# Mutating a nanobody against a deazaflavin-dependent oxidoreductase

The target was a nitroreductase family deazaflavin-dependent oxidoreductase from an Acidimicrobiaceae bacterium. The site was a mostly helical surface and its adjoining loop, mixing charged side chains with small nonpolar patches. All structures here were computed, and every verdict on binding came from a prediction about the interface, with nothing measured.

Target sequence: MPEEHPLHGNPTLLVTMTGAKSGRTLTSPLSYTPDGDAFIVMASAGGSPTLPAWAHNLRAHPEITLEVGAETFPAHAVETVGPDRDRAFELMTSSLPRFADYQASVERLIPLFRLHRR

Starting nanobody, 124 residues: QVKLEESGGGLVQAGGSLRLSCAASERLLSYQVMAWFRQAPGAEREFVAVITWYEGNAYYADSVKGRFTISRDNAKVTVYLQMNNLKREDTAVYFCAVVRPRYGARSVSDVDYWGQGTQVTVSS

Modelled complex:
């Protein structure tokens, strides 16, 4: 996967996922913001009008492995909806303000996921 | 609370130009952007233009593309709408808005704060 511009020195984790259609193991770097013991990620693809493949993978196969700093551990993804998405978006944009621009740039609602340690 | 103060409206002949300004009374929250909406007589309020705060990218309703330009001055927490080649159909009250974007900041339901509006009237 080509380098994403959203990584602009942002805090970054690696997510290892199962491909939604292929069933293959994939690893992607994602910008994140902590929320307590969880990690918030946003499927912005740098403002692209299309949903990135990793978001489809998390919807289909929410059991994942995270690498954050020196730690690697199992986790699961929960897509935020409604008021919960609003709170996640506020946290994400407070830490990484460029993400508000990404949402303003596209007519689709960009999903946010909370990634929880198991 | 954020207050929005629009100015620059008025009466102009078709083909003419106007420049609207809108200043916010305080800094926006990290998840907010500024936009322009309008409401023609007997119509619902509709999106006109939005500008992103960090990158300064602009997006427009199809009806105004190529004729209207939104711009910003972040230090003054101010947005502008340069309206060129005005048409009779552009007659409306123009509202500045602070928006929490959910669908590209194009929905009235996402507006956190409205200005009082400034009238633009385009005569033939």
């Amino acid at each position: 996967m080509p380098e994403e511009h959203p990584l602009h020195g942002n805090p970054t984790l690696l997510v290892t996922m199962t491909g939604a259609k292929s069933g293959r193991t994939l690893t992607s770097p994602l910008s994140y913001t902590p929320d307590g013991d969880a990690f918030i990620v946003m499927a912005s693809a740098g403002g692209s009008p299309t949903l990135p493949a990793w978001a489809h993978n998390l919807r289909a196969h929410p059991e994942i492995t995270l690498e954050v700093g020196a730690e690697t551990f199992p986790a699961h993804a929960v897509e935020t909806v409604g008021p919960d998405r609003d709170r996640a978006f506020e946290l994400m944009t407070s830490s990484l303000p460029r993400f508000a621009d990404y949402q303003a740039s596209v007519e689709r609602l960009i999903p946010l996921f909370r990634l929880h340690r198991r | 609370q954020v207050k929005l103060e629009e100015s620059g409206g008025g009466l102009v002949q078709a083909g003419g130009s106007l420049r609207l300004s809108c200043a916010a009374s305080e800094r926006l929250l990290s998840y907010q952007v500024m936009a322009w909406f309008r409401q023609a007589p007997g119509a619902e309020r509709e999106f006109v233009a939005v500008i992103t705060w960090y990158e300064g990218n602009a997006y427009y309703a199809d009806s105004v593309k190529g004729r209207f330009t939104i711009s910003r001055d972040n230090a003054k927490v101010t947005v502008y709408l340069q309206m060129n080649n005005l048409k009779r159909e552009d007659t409306a009250v123009y509202f500045c808005a602070v928006v929490r974007p959910r669908y590209g900041a194009r929905s009235v339901s996402d507006v956190d704060y409205w200005g009082q509006g400034t009238q633009v009237t385009v005569s033939s």

Numbering runs sequentially along each chain, without an antibody scheme. On the target, the site's helical residues lay between R85 and S105, followed by E107 and L109 in the loop.

## R102E

Binder R102, in CDR3, formed a salt bridge with target D86 and lay against target L109. With glutamate there, the nanobody was much less likely to bind, by the model. It could not be placed reliably on the target, probably because an attraction to D86 had become a repulsion. Arginine stayed.

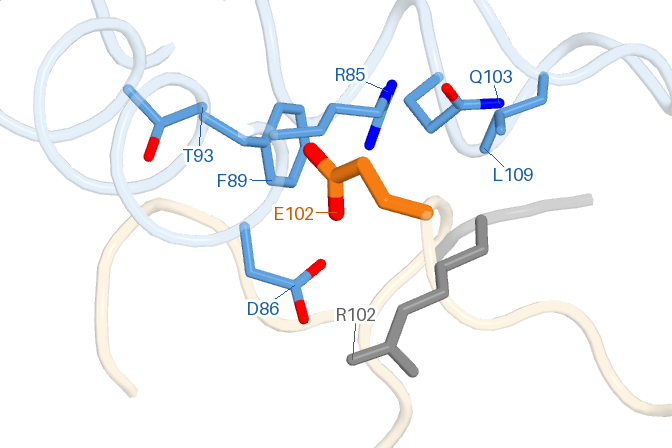
R102E overlaid on the earlier pose near target D86, F89 and L109, with the old side chain gray, the new one orange and target residues blue. Dashes in these pictures mark polar contacts in a single prediction; the discussion ignores those that don't recur across predictions.

## R106G

In CDR3, binder R106 hydrogen-bonded to the backbone of target A104 and paired with target E107. The model rated the glycine variant far less likely to bind. No dependable pose emerged. Glycine can replace neither side-chain interaction and may also have loosened the loop.

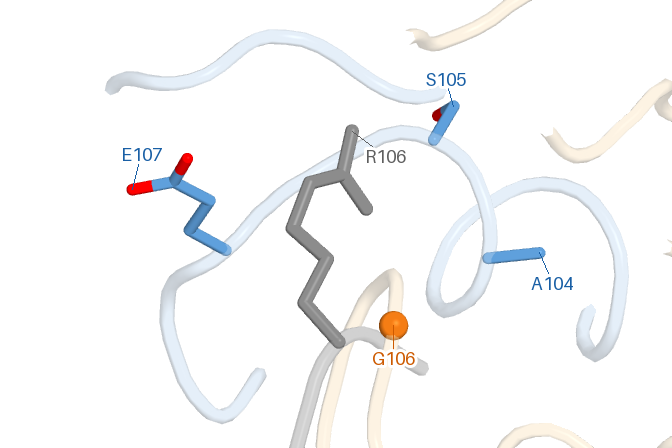
R106G beside target A104, S105 and E107.

## L29S+S30M

In the binder's CDR1, L29 had no consistent target contact, while S30 hydrogen-bonded to target T93 and S94. The double mutant was more likely to bind, by the model, and became the working design.

Binder S29 also lacked a lasting contact, M30 rested on target P97, and binder Y59 gained a hydrogen bond to target S105. Methionine suits proline's nonpolar ring, but either mutation could have produced the gain.

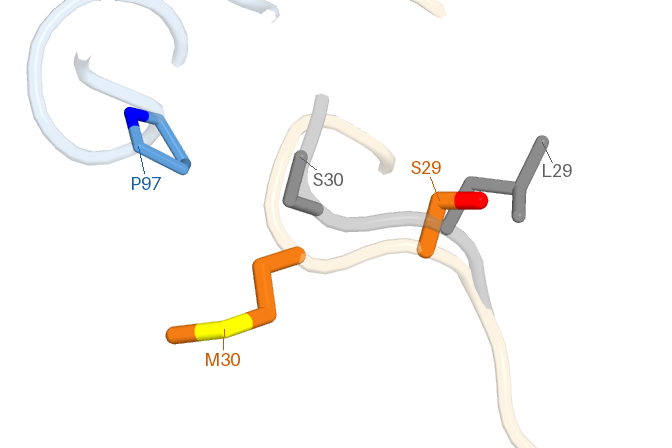
L29S+S30M near target P97, with the old binder overlaid on the new pose.

## G104N

Binder G104, in CDR3, only grazed target Q103, A104 and V106. Asparagine made predicted binding less likely and was dropped. It brushed target E107, and although contacts appeared elsewhere, binder R106 lost its hydrogen bond to the target A104 backbone. Adding a side chain may have shifted the loop.

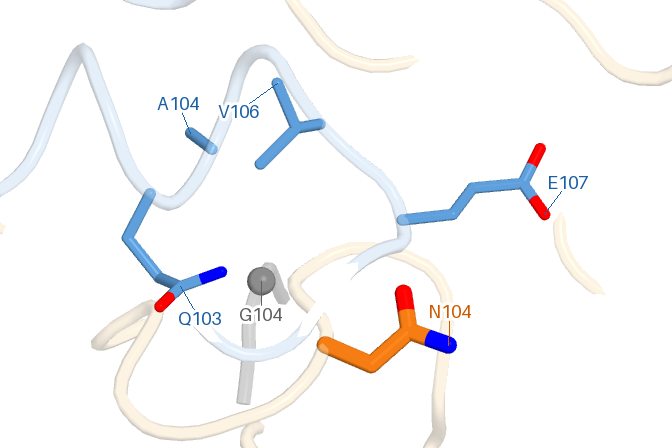
G104N among target Q103, A104, V106 and E107.

## Y54H

Binder Y54, in CDR2, leaned on target R98 and D101, with a hydrogen bond from its backbone to the latter. The histidine variant came out less likely to bind in the model, so tyrosine stayed.

Histidine kept those contacts and added target P97, but binder R100 lost a hydrogen bond to target S94. The smaller ring perhaps covered this patch less well.

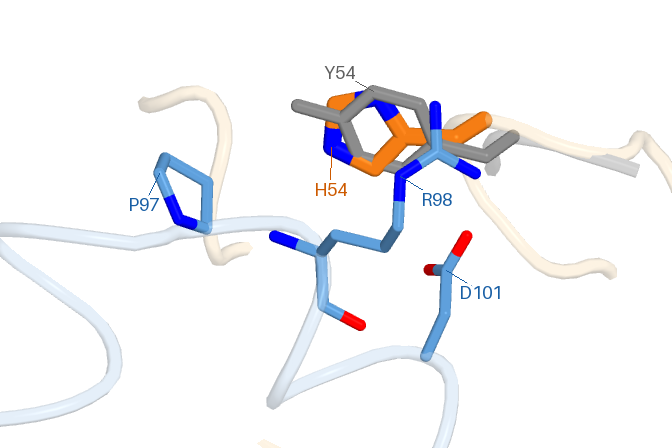
Y54H against target P97, R98 and D101.

## Y59F

Binder Y59, in CDR2, both touched and hydrogen-bonded to target S105. Phenylalanine left the nanobody about as likely to bind, by the model. The ring contact survived without the hydrogen bond, suggesting that the hydroxyl contributed little. The working design kept tyrosine.

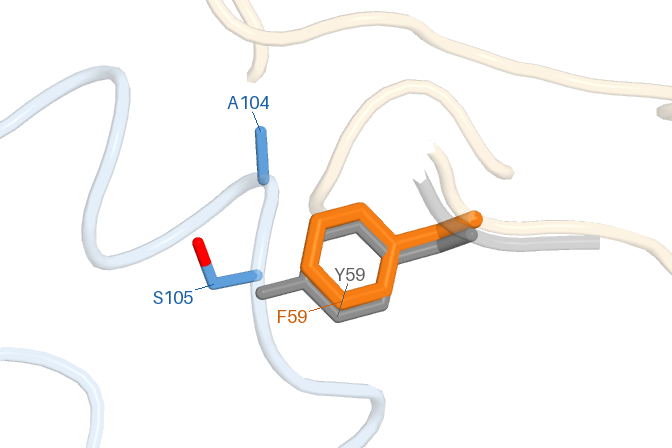
Y59F next to target A104 and S105.

## V50A

Binder V50, in CDR2, made only glancing contact with target A104. Shortening it to alanine made binding far less likely in the prediction, and no trustworthy pose remained. So slight a contact does not explain this. Valine, which was retained, may have supported the binding loops.

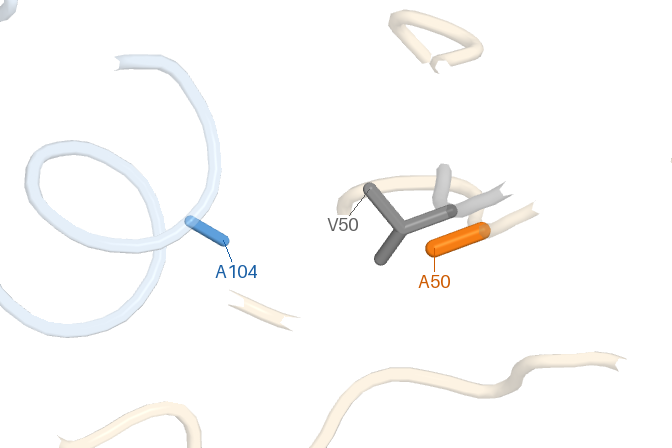
V50A near target A104.

## G104L

This variant put leucine at binder G104, which skimmed target Q103, A104 and V106. By the model, it was much less likely to bind. The complex had no convincing arrangement. Together with the asparagine result, this suggested limited room or a backbone shape that favored glycine.

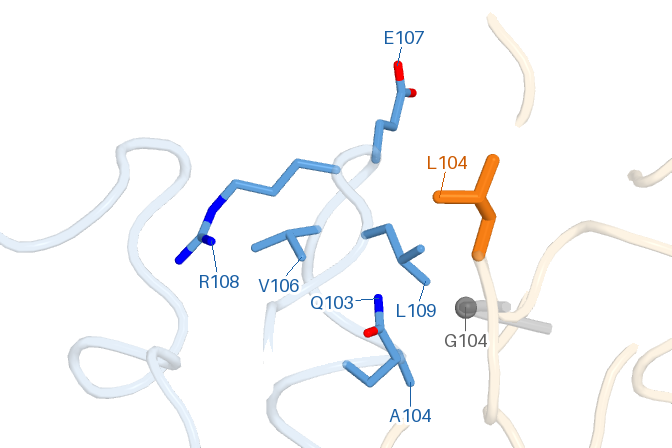
G104L alongside target Q103, A104 and V106 through L109.

## P101R

Binder P101, in CDR3, sat against target A100 and A104. The arginine variant was predicted to be far less likely to bind. It found no reliable placement. A long, charged side chain probably suited this alanine patch poorly, and the loop also lost proline's rigidity.

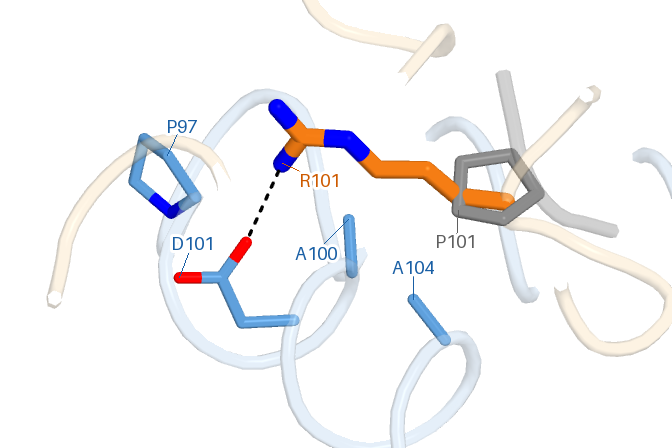
P101R facing target P97, A100, D101 and A104.

## R106H

In the working design, binder R106 hydrogen-bonded to the target A104 backbone. With histidine, the model found binding less likely, and arginine was kept. Histidine held no lasting target contact, and binder Y59 lost its hydrogen bond to target S105. Like glycine, it presumably lacked arginine's reach and dependable charge.

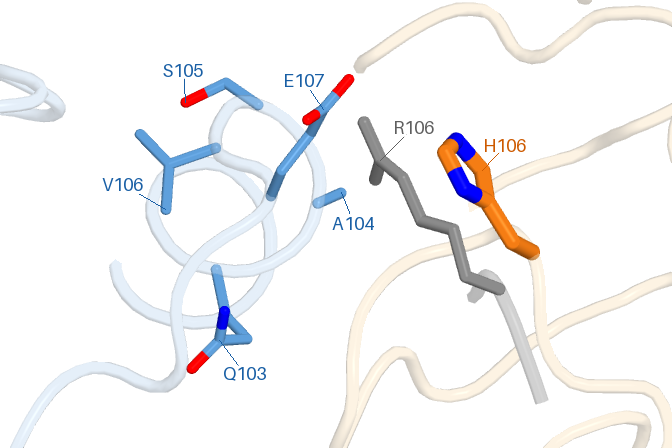
R106H beside target Q103 through E107.

## W53H

Binder W53, in CDR2, used its backbone to hydrogen-bond to target D101. Histidine made the nanobody more likely to bind, by the model, and was carried forward.

The backbone bond persisted, and binder R102 gained close contact with target D86. The bulky indole was apparently unnecessary, though the unchanged local contact did not explain the improvement.

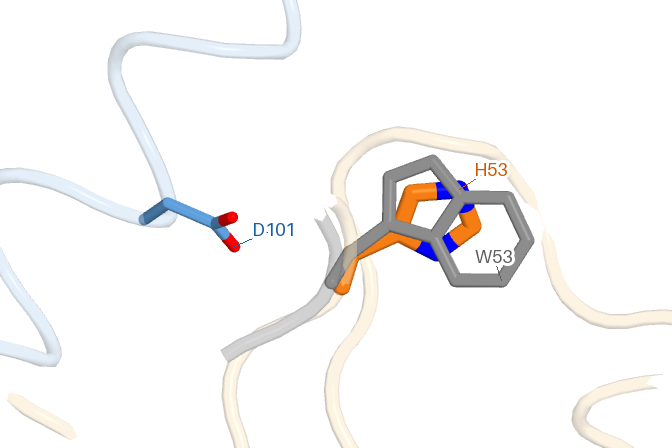
W53H next to target D101.

## M30S

Binder M30, resting on target P97, was returned to serine. The predicted likelihood of binding was essentially unchanged. Serine also reached that proline, and binder R106 gained contact with target E107.

Methionine stayed but seemed dispensable. That hinted that L29S had mattered in the earlier pair, although it was never tested alone in the starting design.

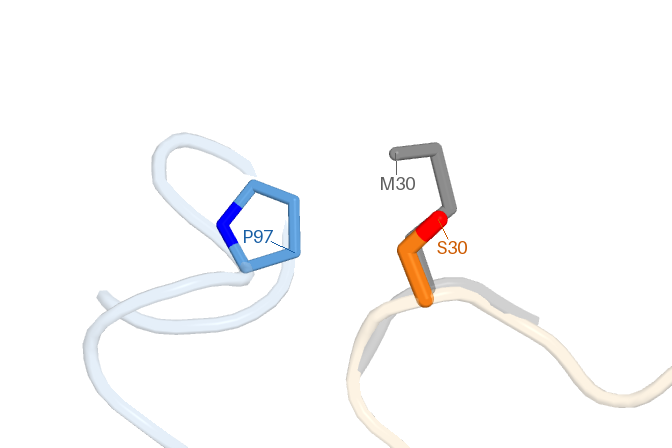
M30S against target P97.

## Y103Q

Binder Y103, in CDR3, hydrogen-bonded to target D86 and lay against target L109. The glutamine variant was about equally likely to bind, by the model, and was not adopted. It only brushed both partners, so those tyrosine contacts probably carried little weight.

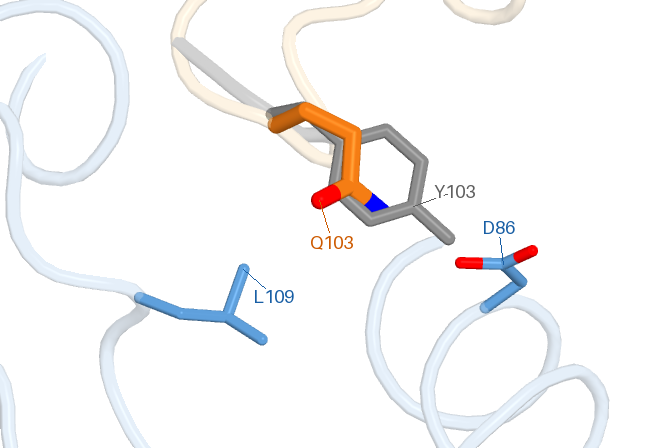
Y103Q near target D86 and L109.

## R100L+G104H

In CDR3, binder R100 lay along target F89 and E90 and hydrogen-bonded to the latter's backbone, while binder G104 grazed target Q103 and A104. Mutating both left the nanobody far less likely to bind, according to the model.

Leucine kept only a light touch on target F89, and histidine skimmed target Q103, V106 and E107. Contacts gained elsewhere evidently did not compensate. Losing either the arginine's interactions or the glycine could explain the drop, and neither mutation was kept.

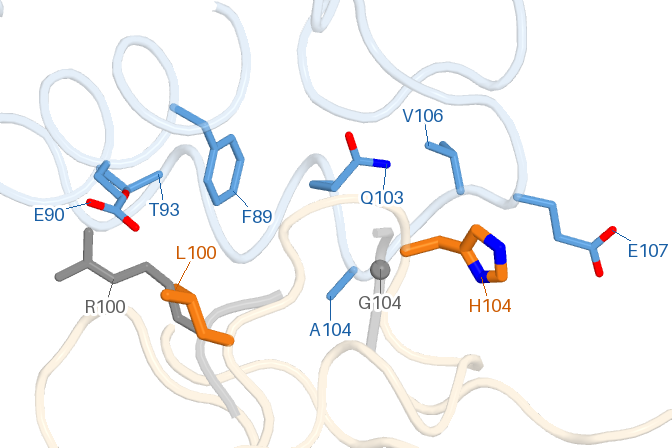
R100L+G104H with target F89, E90, Q103, V106 and E107.

## D110S

Binder D110, in CDR3, had no regular contact with the target. The serine variant was more likely to bind, by the model, and became the working design.

Serine had no regular contact either. Binder V33 and A105 settled against target A104, and binder Y103 against target D86. Binder D62 no longer sat near the like-charged target E107, while binder R102 lost its close contact with target D86 and a salt bridge to target E90. The benefit was presumably indirect, through loop shape or less negative charge near an acidic site.

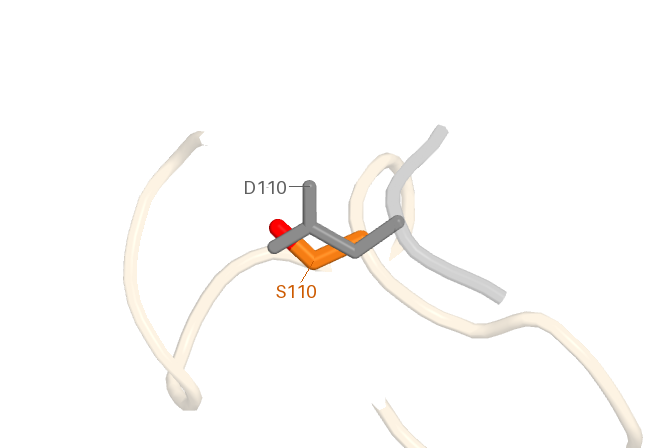
D110S, with no target residue close enough to draw.

## The resulting design

The best design carried L29S+S30M+W53H+D110S and was far more likely to bind than the starting nanobody, by the model.

Final sequence: QVKLEESGGGLVQAGGSLRLSCAASERLSMYQVMAWFRQAPGAEREFVAVITHYEGNAYYADSVKGRFTISRDNAKVTVYLQMNNLKREDTAVYFCAVVRPRYGARSVSSVDYWGQGTQVTVSS

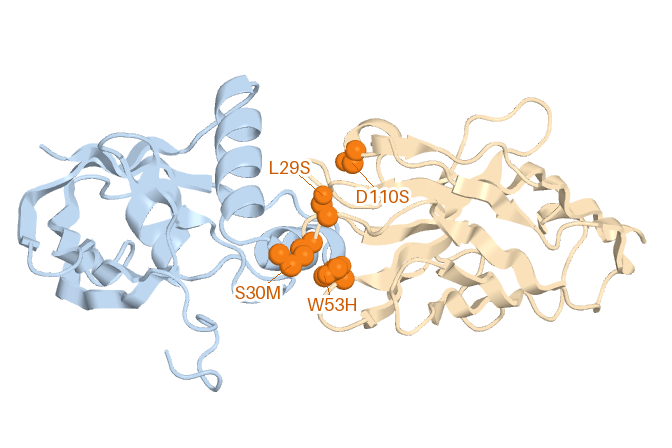
The whole final complex, with the target pale blue, the binder pale orange and the mutated side chains as orange spheres.

## What this target wants from a binder

The predictions favored arginines in CDR3 along the target's acidic surface. In the final, confidently modelled interface, binder R100 hydrogen-bonded to target E90, T93 and S94, binder R102 met target R85 and F89, and binder R106 paired with target E107. They also favored proline at binder 101 against the target's alanines, glycine at binder 104 and valine at binder 50.

In CDR2, the binder backbone at H53 and Y54 held target D101, and binder E55 paired with target R98. Histidine was preferred over tryptophan at 53, and tyrosine over histidine at 54. CDR1 covered target T93 and P97. Binder positions 30, 59 and 103 tolerated the substitutions tried, and serine was favored over aspartate at binder 110.

The changes to avoid in the binder, by these predictions, were reversing the charge at 102, shortening R106 or V50, putting arginine at 101, and adding a side chain at 104.